# An antibody Fv against a MarR family regulator

The target is a MarR family transcriptional regulator from Mycobacteriales.

Target sequence: MADSDGQGHLSIDRVYDARRGEGAEGVPDGAATFLVDRLWPRGVKKTDLRLTGWPRELTPSTTLRRQLHDGTLTWEQFGDAYRAELDGRHSAGELDDILTLLRQTLSERDVVLLFAGRDTVHTHARVLEDWLDGVL

Starting Fv, numbered sequentially along the heavy (H:) and light (L:) chains: VH: EVQLVESGGGLVQPGGSLRLSCAASGFKFFLYKMSWVRQAPGKGPEWVANIKTSGTIKHYVDSVKGRFTISRDNAKNSLYLQMNSLRAEDTAVYYCARDDPVTWAEAYWGQGTLVTVSS VL: DIQMTQSPSSLSASVGDRVTVTCRASEFIDEDLNWYQQKPGKAPKVLIYAAGLLMSGVPSRFSGSGSGTDFTLTISSLQPEDFATYYCQQDFTYPATFGQGTKLEIK

Structure prediction before any mutation:
């Protein structure tokens, strides 16, 4: 739950660490969780995640994910391209629904963005968290 | 409890107009995309239109573009479908449905309202 | 528009049978496929989303699988309450088209 002035904090955590309580900060009690991966995490039961949303529109495109994976883009190039995708969707109004939900949720609770990838430093979730800080 | 109640259906002649309404309760209406889905007698459902939370972004199936207008009033927790230039093939039960931010499916449906377009 | 084709259009089965319904998309839709159940006089009810994830309260005898263009709904041991019409729907792109349905009848 949000503690000060009714404003929650936006953070990220790896879905597998959040389940075990081993994430960087853990998932706070009462936090709303949003899965920011395109596909459901392997080995995670639906009952293990009490999601508030699964915003597919906030994830990197299939093209960008392939380009990062096959080495066509460096991490920095991927981050720039991903921010550009988010900017384009935002200006087109495609993100209005998810931004409304996030703002409403943050007015009441902490929000945790969940991702499945192993690399906790080079994760699209950090790019997304930073981008959301600028528009929320 | 999520409730969606459609109204405004009836008998109308080809070329006529009807306005459907859907009264929503039991949830924060302004947070959800809303849809109209119709089902002709003896047929499967057909997705007709949806509207995003702000009310400005709308999508339609091609067969109704230019004839139907979806709209919402978030202060009144209401969804609308203005249907103009009605045709016999528009005859159906029209359902109001709430989209879901986790499943992306139509998770909640109203009881439907019947629209009959006949001479 | 993406066409959704279901097979079979109707099917007779007995309580306890294992039944399978298929759905084919005319274009790639990733895993963005939902399955609905509809009983006479009622609105459709979503059972499965994202090809294989069960809605809360849906019995584990229902399962879904597939990706790309070919998808399957399976009921492992048919119960009396499962006799209904089943529809697939893609939510990959607008319009979010439904299949024509598979009617499951008691033998």
């Amino acid at each position: 739950m949000a503690d000060s002035d009714g404003q929650g904090h936006l953070s990220i955590d790896r879905v597998y660490d959040a389940r075990r309580g081993e994430g960087a900060e853990g998932v706070p009690d009462g936090a709303a969780t949003f899965l920011v991966d395109r596909l459901w995490p392997r080995g995670v039961k639906k009952t293990d995640l009490r999601l508030t949303g699964w915003p597919r529109e906030l994830t990197p495109s299939t093209t960008l994910r392939r380009q990062l994976h096959d080495g066509t883009l460096t991490w920095e190039q991927f981050g720039d391209a991903y921010r550009a995708e988010l900017d384009g969707r935002h200006s087109a109004g495609e993100l209005d629904d998810i931004l409304t939900l996030l703002r409403q949720t943050l007015s009441e609770r902490d929000v945790v963005l969940l991702f499945a990838g192993r690399d906790t430093v080079h994760t699209h979730a950090r790019v997304l968290e930073d981008w959301l800080d600028g528009v929320l | 409890e999520v409730q969606l109640v459609e109204s405004g259906g009836g008998l109308v002649q080809p070329g006529g107009s009807l306005r459907l309404s859907c009264a929503a309760s039991g949830f924060k209406f302004f947070l959800y995309k809303m849809s109209w889905v119709r089902q002709a007698p003896g047929k499967g459902p057909e997705w007709v239109a949806n509207i995003k939370t702000s009310g400005t972004i709308k999508h339609y199936v091609d067969s109704v573009k230019g004839r139907f207008t979806i709209s919402r009033d978030n202060a009144k927790n209401s969804l609308y479908l203005q249907m103009n230039s009605l045709r016999a093939e528009d005859t159906a039960v029209y359902y109001c449905a709430r989209d879901d931010p986790v499943t992306w499916a139509e998770a909640y449906w109203g009881q439907g309202t019947l629209v009959t377009v006949s001479s | 528009d993406i066409q959704m084709t279901q097979s079979p259009s109707s099917l007779s089965a007995s309580v306890g049978d294992r039944v399978t319904v298929t759905c084919r998309a005319s274009e790639f839709i990733d895993e963005d496929l939902n399955w609905y159940q509809q009983k006479p006089g009622k609105a459709p009810k979503v059972l499965i989303y994202a090809a294989g994830l069960l809605m809360s309260g849906v019995p584990s005898r229902f399962s879904g699988s597939g990706s790309g263009t070919d998808f399957t709904l399976t009921i492992s041991s048919l119960q009396p309450e499962d006799f209904a019409t089943y529809y697939c729907q893609q939510d990959f792109t607008y319009p979010a088209t439904f299949g024509q349905g598979t009617k499951l009848e008691i033998k």

Every structure and binding outcome here comes from computation rather than experiment.

## The heavy-chain loops at target D97 and W54

Step 1 mutates T to A at position H:53 and W to G at position H:104, which renders the binder less potent in prediction. In CDR-H2, alanine keeps the backbone hydrogen bond to the target's D97 but lacks the hydroxyl for a second. In CDR-H3, glycine gives up a hydrogen bond to the target's W54 backbone and packing against R56 and E57 (unprefixed residues are always the target's). Both light-chain salt bridges to R56 also disappear.

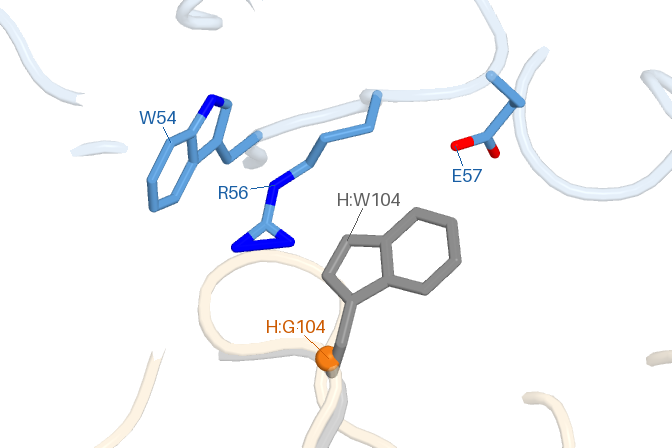
W to G at H:104 beside target W54, R56 and E57, with the old side chain gray, the new one orange and target residues blue. Throughout, dashed lines are the polar contacts of just the one model drawn; the text follows the consensus of the predictions, so the two can differ.

Step 2 tries T to S at position H:53, and the predicted binding verdict is favorable. Serine keeps both hydrogen bonds to D97 and sheds only threonine's packing, while H:K52 gains a salt bridge to D97. This carboxylate seems to want the hydroxyl without needing the methyl. H:S53 joins the running best.

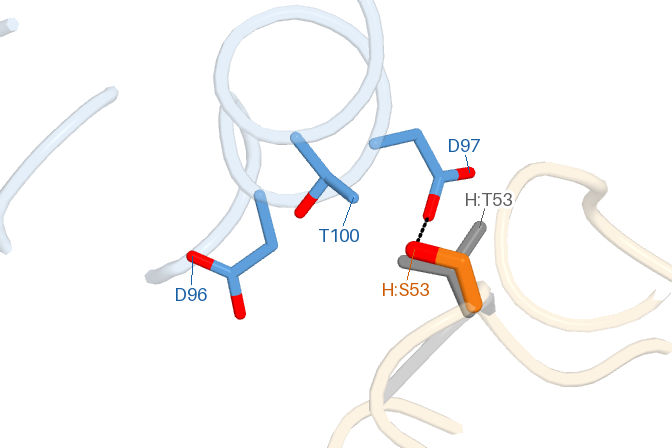
T to S at H:53, with target D96, D97 and T100.

Step 3 combines K to N at position H:33 with S to R at position H:54. Against the running best, its computed binding is far worse. The original residues only graze D97 and D96, respectively, yet the variant has no reliable docked position. Such light contacts do not explain the loss, and either mutation could be responsible.

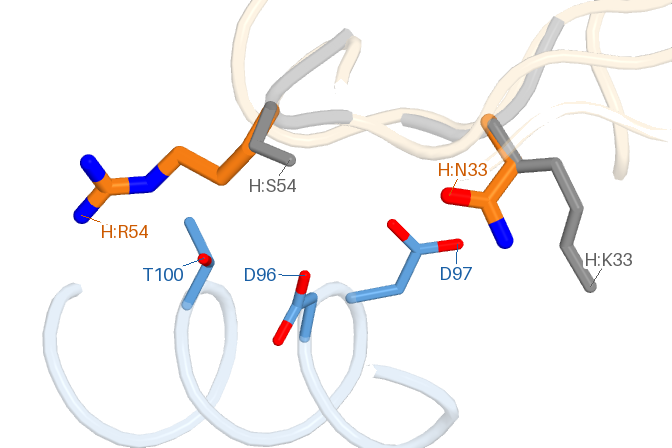
S to R at H:54 and K to N at H:33, laid onto the earlier design's pose near target D96, D97 and T100.

Step 4 takes W to G at position H:104 on its own, and it appears to disfavor predicted binding strongly. The hydrogen bond to W54 and the packing along P55, R56 and E57 give way to a faint touch on R56. Again L:D32 and L:D91 lose their salt bridges to R56, suggesting that the indole holds this arginine where the light chain can reach it.

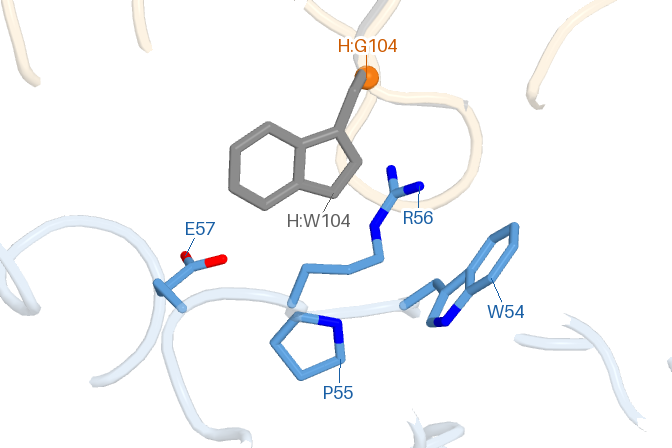
W to G at H:104, with target W54, P55, R56 and E57.

Step 5, S to P at position H:54, renders the binder much less potent in the model, with no dependable placement on the target. Serine hardly meets D96, so I suspect the backbone: proline removes an amide hydrogen and constrains the turn right beside H:S53.

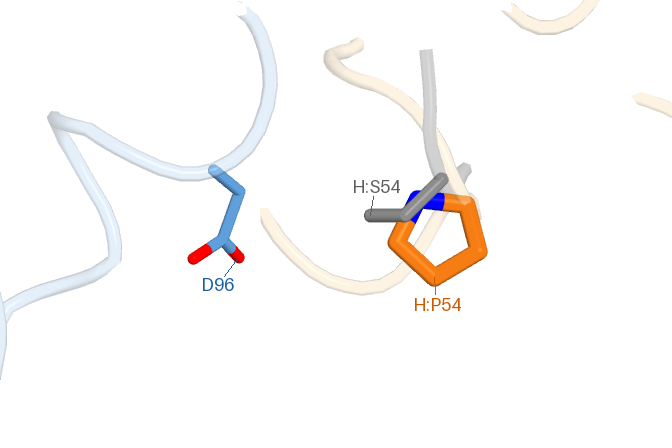
S to P at H:54, next to target D96.

## The basic patch and the edge of CDR-H2

Step 6 pairs V to H at position H:102 with D to Q at position L:32, and the computed verdict is strongly unfavorable. Valine packs against the L51–G53 loop, and the aspartate bridges R38 and R56; the variant cannot be placed with confidence. Histidine may crowd the loop, or neutral glutamine may serve the arginines poorly, but this step cannot separate the two.

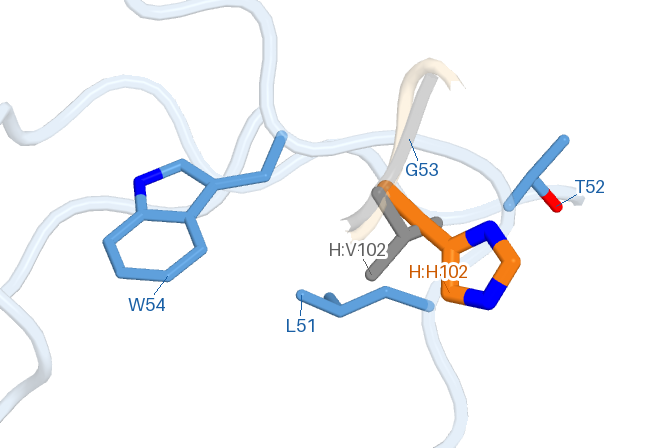
V to H at H:102, against target L51, T52, G53 and W54.

Step 7 introduces I to L at position H:57 and D to E at position L:30. Its predicted binding is better than that of the running best. Leucine packs against E94, where isoleucine met G93. In CDR-L1, the longer glutamate keeps the salt bridge to R38, adds one to R65 and hydrogen-bonds to T62. Extra reach plausibly suits this basic patch, although neither mutation is tested alone. Both are carried forward.

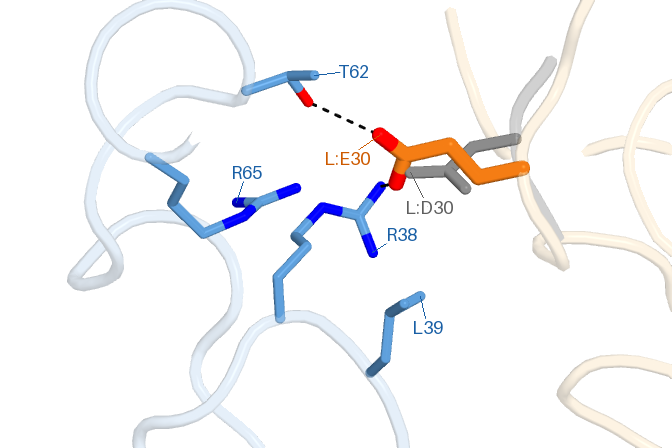
D to E at L:30, with target R38, L39, T62 and R65.

Step 8, S to D at position H:54, appears by itself to disfavor modelled binding heavily. Serine now hydrogen-bonds to D96, whereas the aspartate variant finds no convincing pose. A carboxylate facing D96, with D97 next door, is probably repelled.

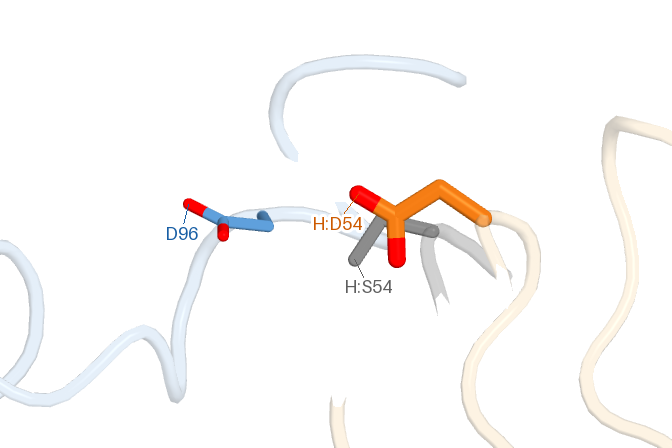
S to D at H:54, next to target D96.

## CDR-H3 and CDR-L2 around target W54

Step 9 makes P to Y at position H:101 and W to G at position H:104, leaving predicted potency about the same. Tyrosine preserves the main-chain hydrogen bond with W54 and the packing on L101, adds packing on D97 and I98, and hydrogen-bonds to the D97 backbone. Glycine once more forfeits the tryptophan's contacts and both R56 salt bridges. Given step 4, I infer that tyrosine offsets a substantial loss. Neither mutation is adopted here.

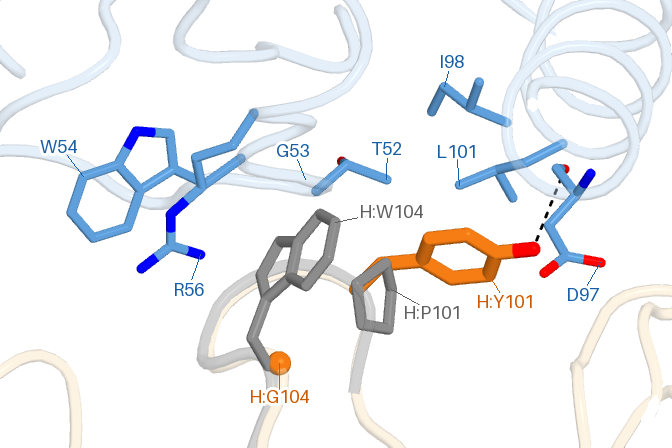
P to Y at H:101 and W to G at H:104, with target W54, R56, D97, I98 and L101.

For step 10, L to R at position L:53, the predicted verdict is unfavorable. This CDR-L2 leucine lies against both W40 and W54. Arginine keeps only W40, and the hydrogen bond from L:S56 to K46 is lost. A compact hydrophobe probably fits two indoles better than a long cation does, especially near a lysine.

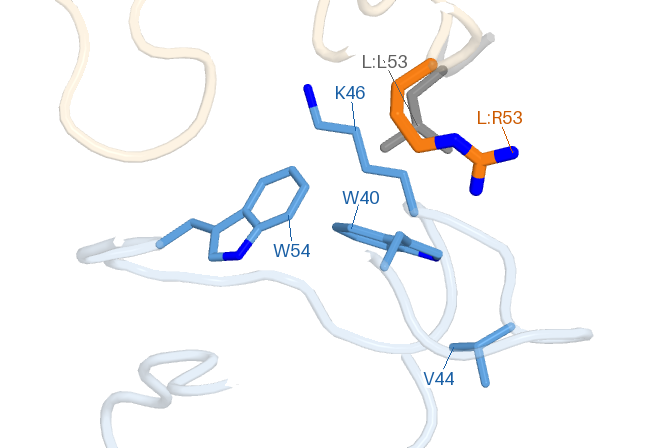
L to R at L:53, with target W40, V44, K46 and W54.

Step 11 mutates K to N at position H:52 and V to N at position H:102, and its computed binding is judged worse. H:N52 loses lysine's salt bridge to D97 and its hydrogen bond and packing with E94. H:N102 gains a hydrogen bond to the L51 backbone but stops packing on T52 and G53, and H:W104 slips off P55 and E57. The new polar contact may not repay the lost packing, though the two mutations remain confounded.

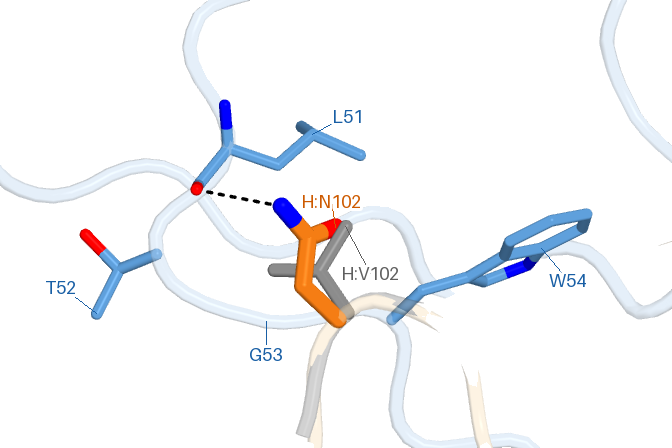
V to N at H:102, against target L51, T52, G53 and W54.

## CDR-H2 and CDR-H3 along the acidic helix

Step 12, K to G at position H:52, taken on its own, appears to favor predicted binding. Glycine only brushes D97, so lysine's interactions vanish, as do the hydrogen bonds from H:S54 and H:T56 to D96. H:K33 does regain packing on D97, but the contacts hardly explain the gain; perhaps glycine relieves crowding or eases the loop's shape. This also weakens the case for blaming the lost salt bridge in step 11. H:G52 enters the running best.

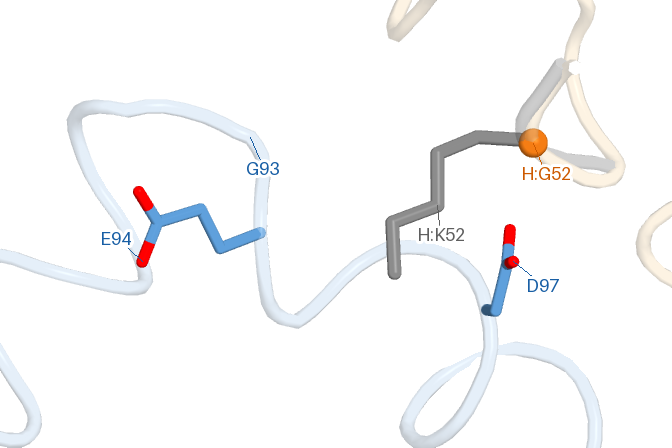
K to G at H:52, with target G93, E94 and D97.

Step 13, G to S at position H:55, renders the binder neither more nor less potent in prediction. Neither residue makes lasting contact with the target. Hydrogen bonds return from H:T56 to D96 and from L:S56 to K46 without evident benefit, and glycine stays.

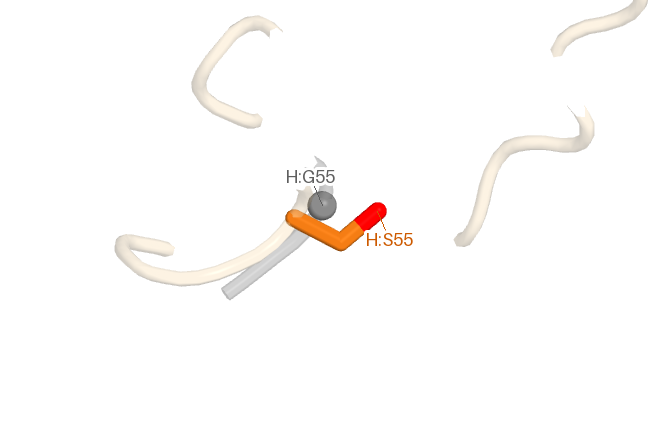
G to S at H:55, with no target residue close enough to draw.

Step 14 brings D to Y at position H:99 and P to Y at position H:101, and the modelled verdict is favorable. H:Y101 keeps the main-chain bond with W54 and spans D97 and L101, while H:W104 trades packing on P55 and E57 for W54. Position H:99 has no persistent target contact either way. The broader ring at H:101 is the likelier contributor, consistent with step 9, but H:Y99 could act indirectly. Both are kept.

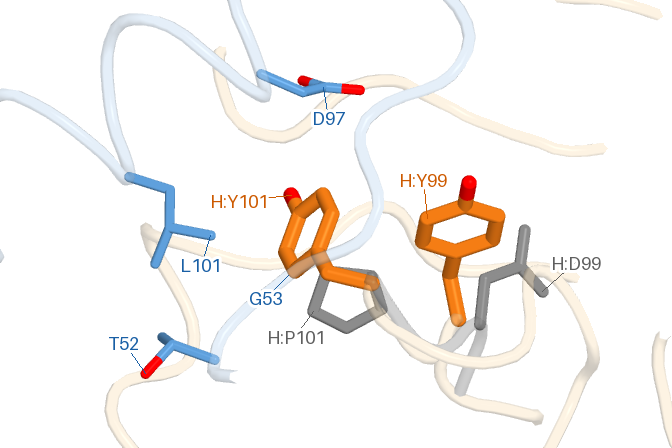
P to Y at H:101 and D to Y at H:99, with target T52, G53, D97 and L101.

Step 15 combines S to K at position H:54 with T to S at position L:93, and its predicted binding is equivalent to that of the running best. Where serine skims D96 and D97, lysine packs on D96 and forms a salt bridge, perhaps too exposed to add much. Position L:93 stays clear of the target. A positive charge thus seems tolerable at H:54 in this background, so charge alone is unlikely to explain step 3. Neither mutation is retained.

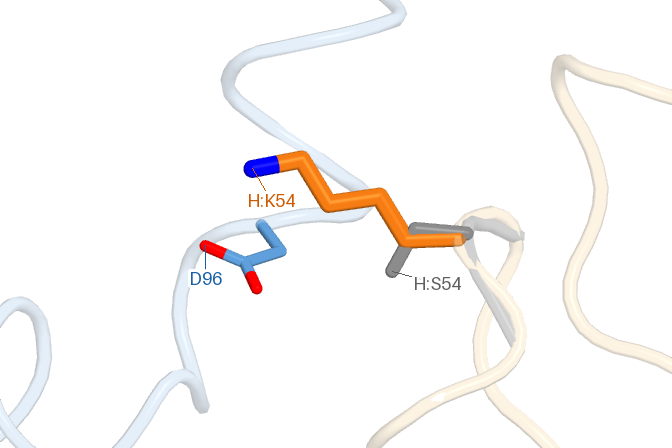
S to K at H:54, next to target D96.

## What the target wants

The overall best is the step 14 design, predicted to bind far better than the start, with a confidently modelled interface. It carries H:G52, H:S53, H:L57, H:Y99, H:Y101 and L:E30.

Final sequences: VH: EVQLVESGGGLVQPGGSLRLSCAASGFKFFLYKMSWVRQAPGKGPEWVANIGSSGTLKHYVDSVKGRFTISRDNAKNSLYLQMNSLRAEDTAVYYCARYDYVTWAEAYWGQGTLVTVSS VL: DIQMTQSPSSLSASVGDRVTVTCRASEFIEEDLNWYQQKPGKAPKVLIYAAGLLMSGVPSRFSGSGSGTDFTLTISSLQPEDFATYYCQQDFTYPATFGQGTKLEIK

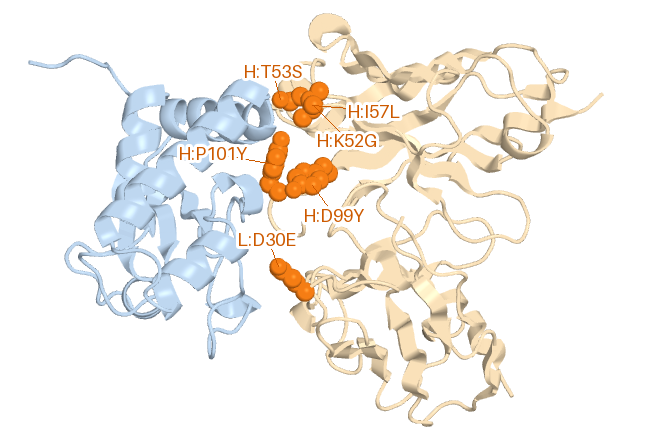
The whole final complex, with the target pale blue, the binder pale orange and side chains that differ from the start as orange spheres.

The predictions favor hydrophobic packing around W54 and its neighbors: tryptophan at H:104, valine at H:102, and leucine at L:53 across W40 and W54, supported by L:Y49 and L:A50. Beside this, they favor acids facing the arginines, with L:D32 and L:D91 on R56 and L:E30 reaching R38 and T62.

Along the acidic helix, the preferred design has a small hydroxyl at H:53 for D97, glycine at H:52, leucine at H:57 against E94, and tyrosine at H:101 across D97 and L101. H:L31 on L101 and H:K28 on E108 persist but are never varied.

The models argue against proline or aspartate at H:54, arginine at L:53, and removing the indole at H:104. Adding lysine just to pair with this helix's acids also finds little support: it brings no evident gain at H:54, and predicted binding improves when glycine replaces it at H:52.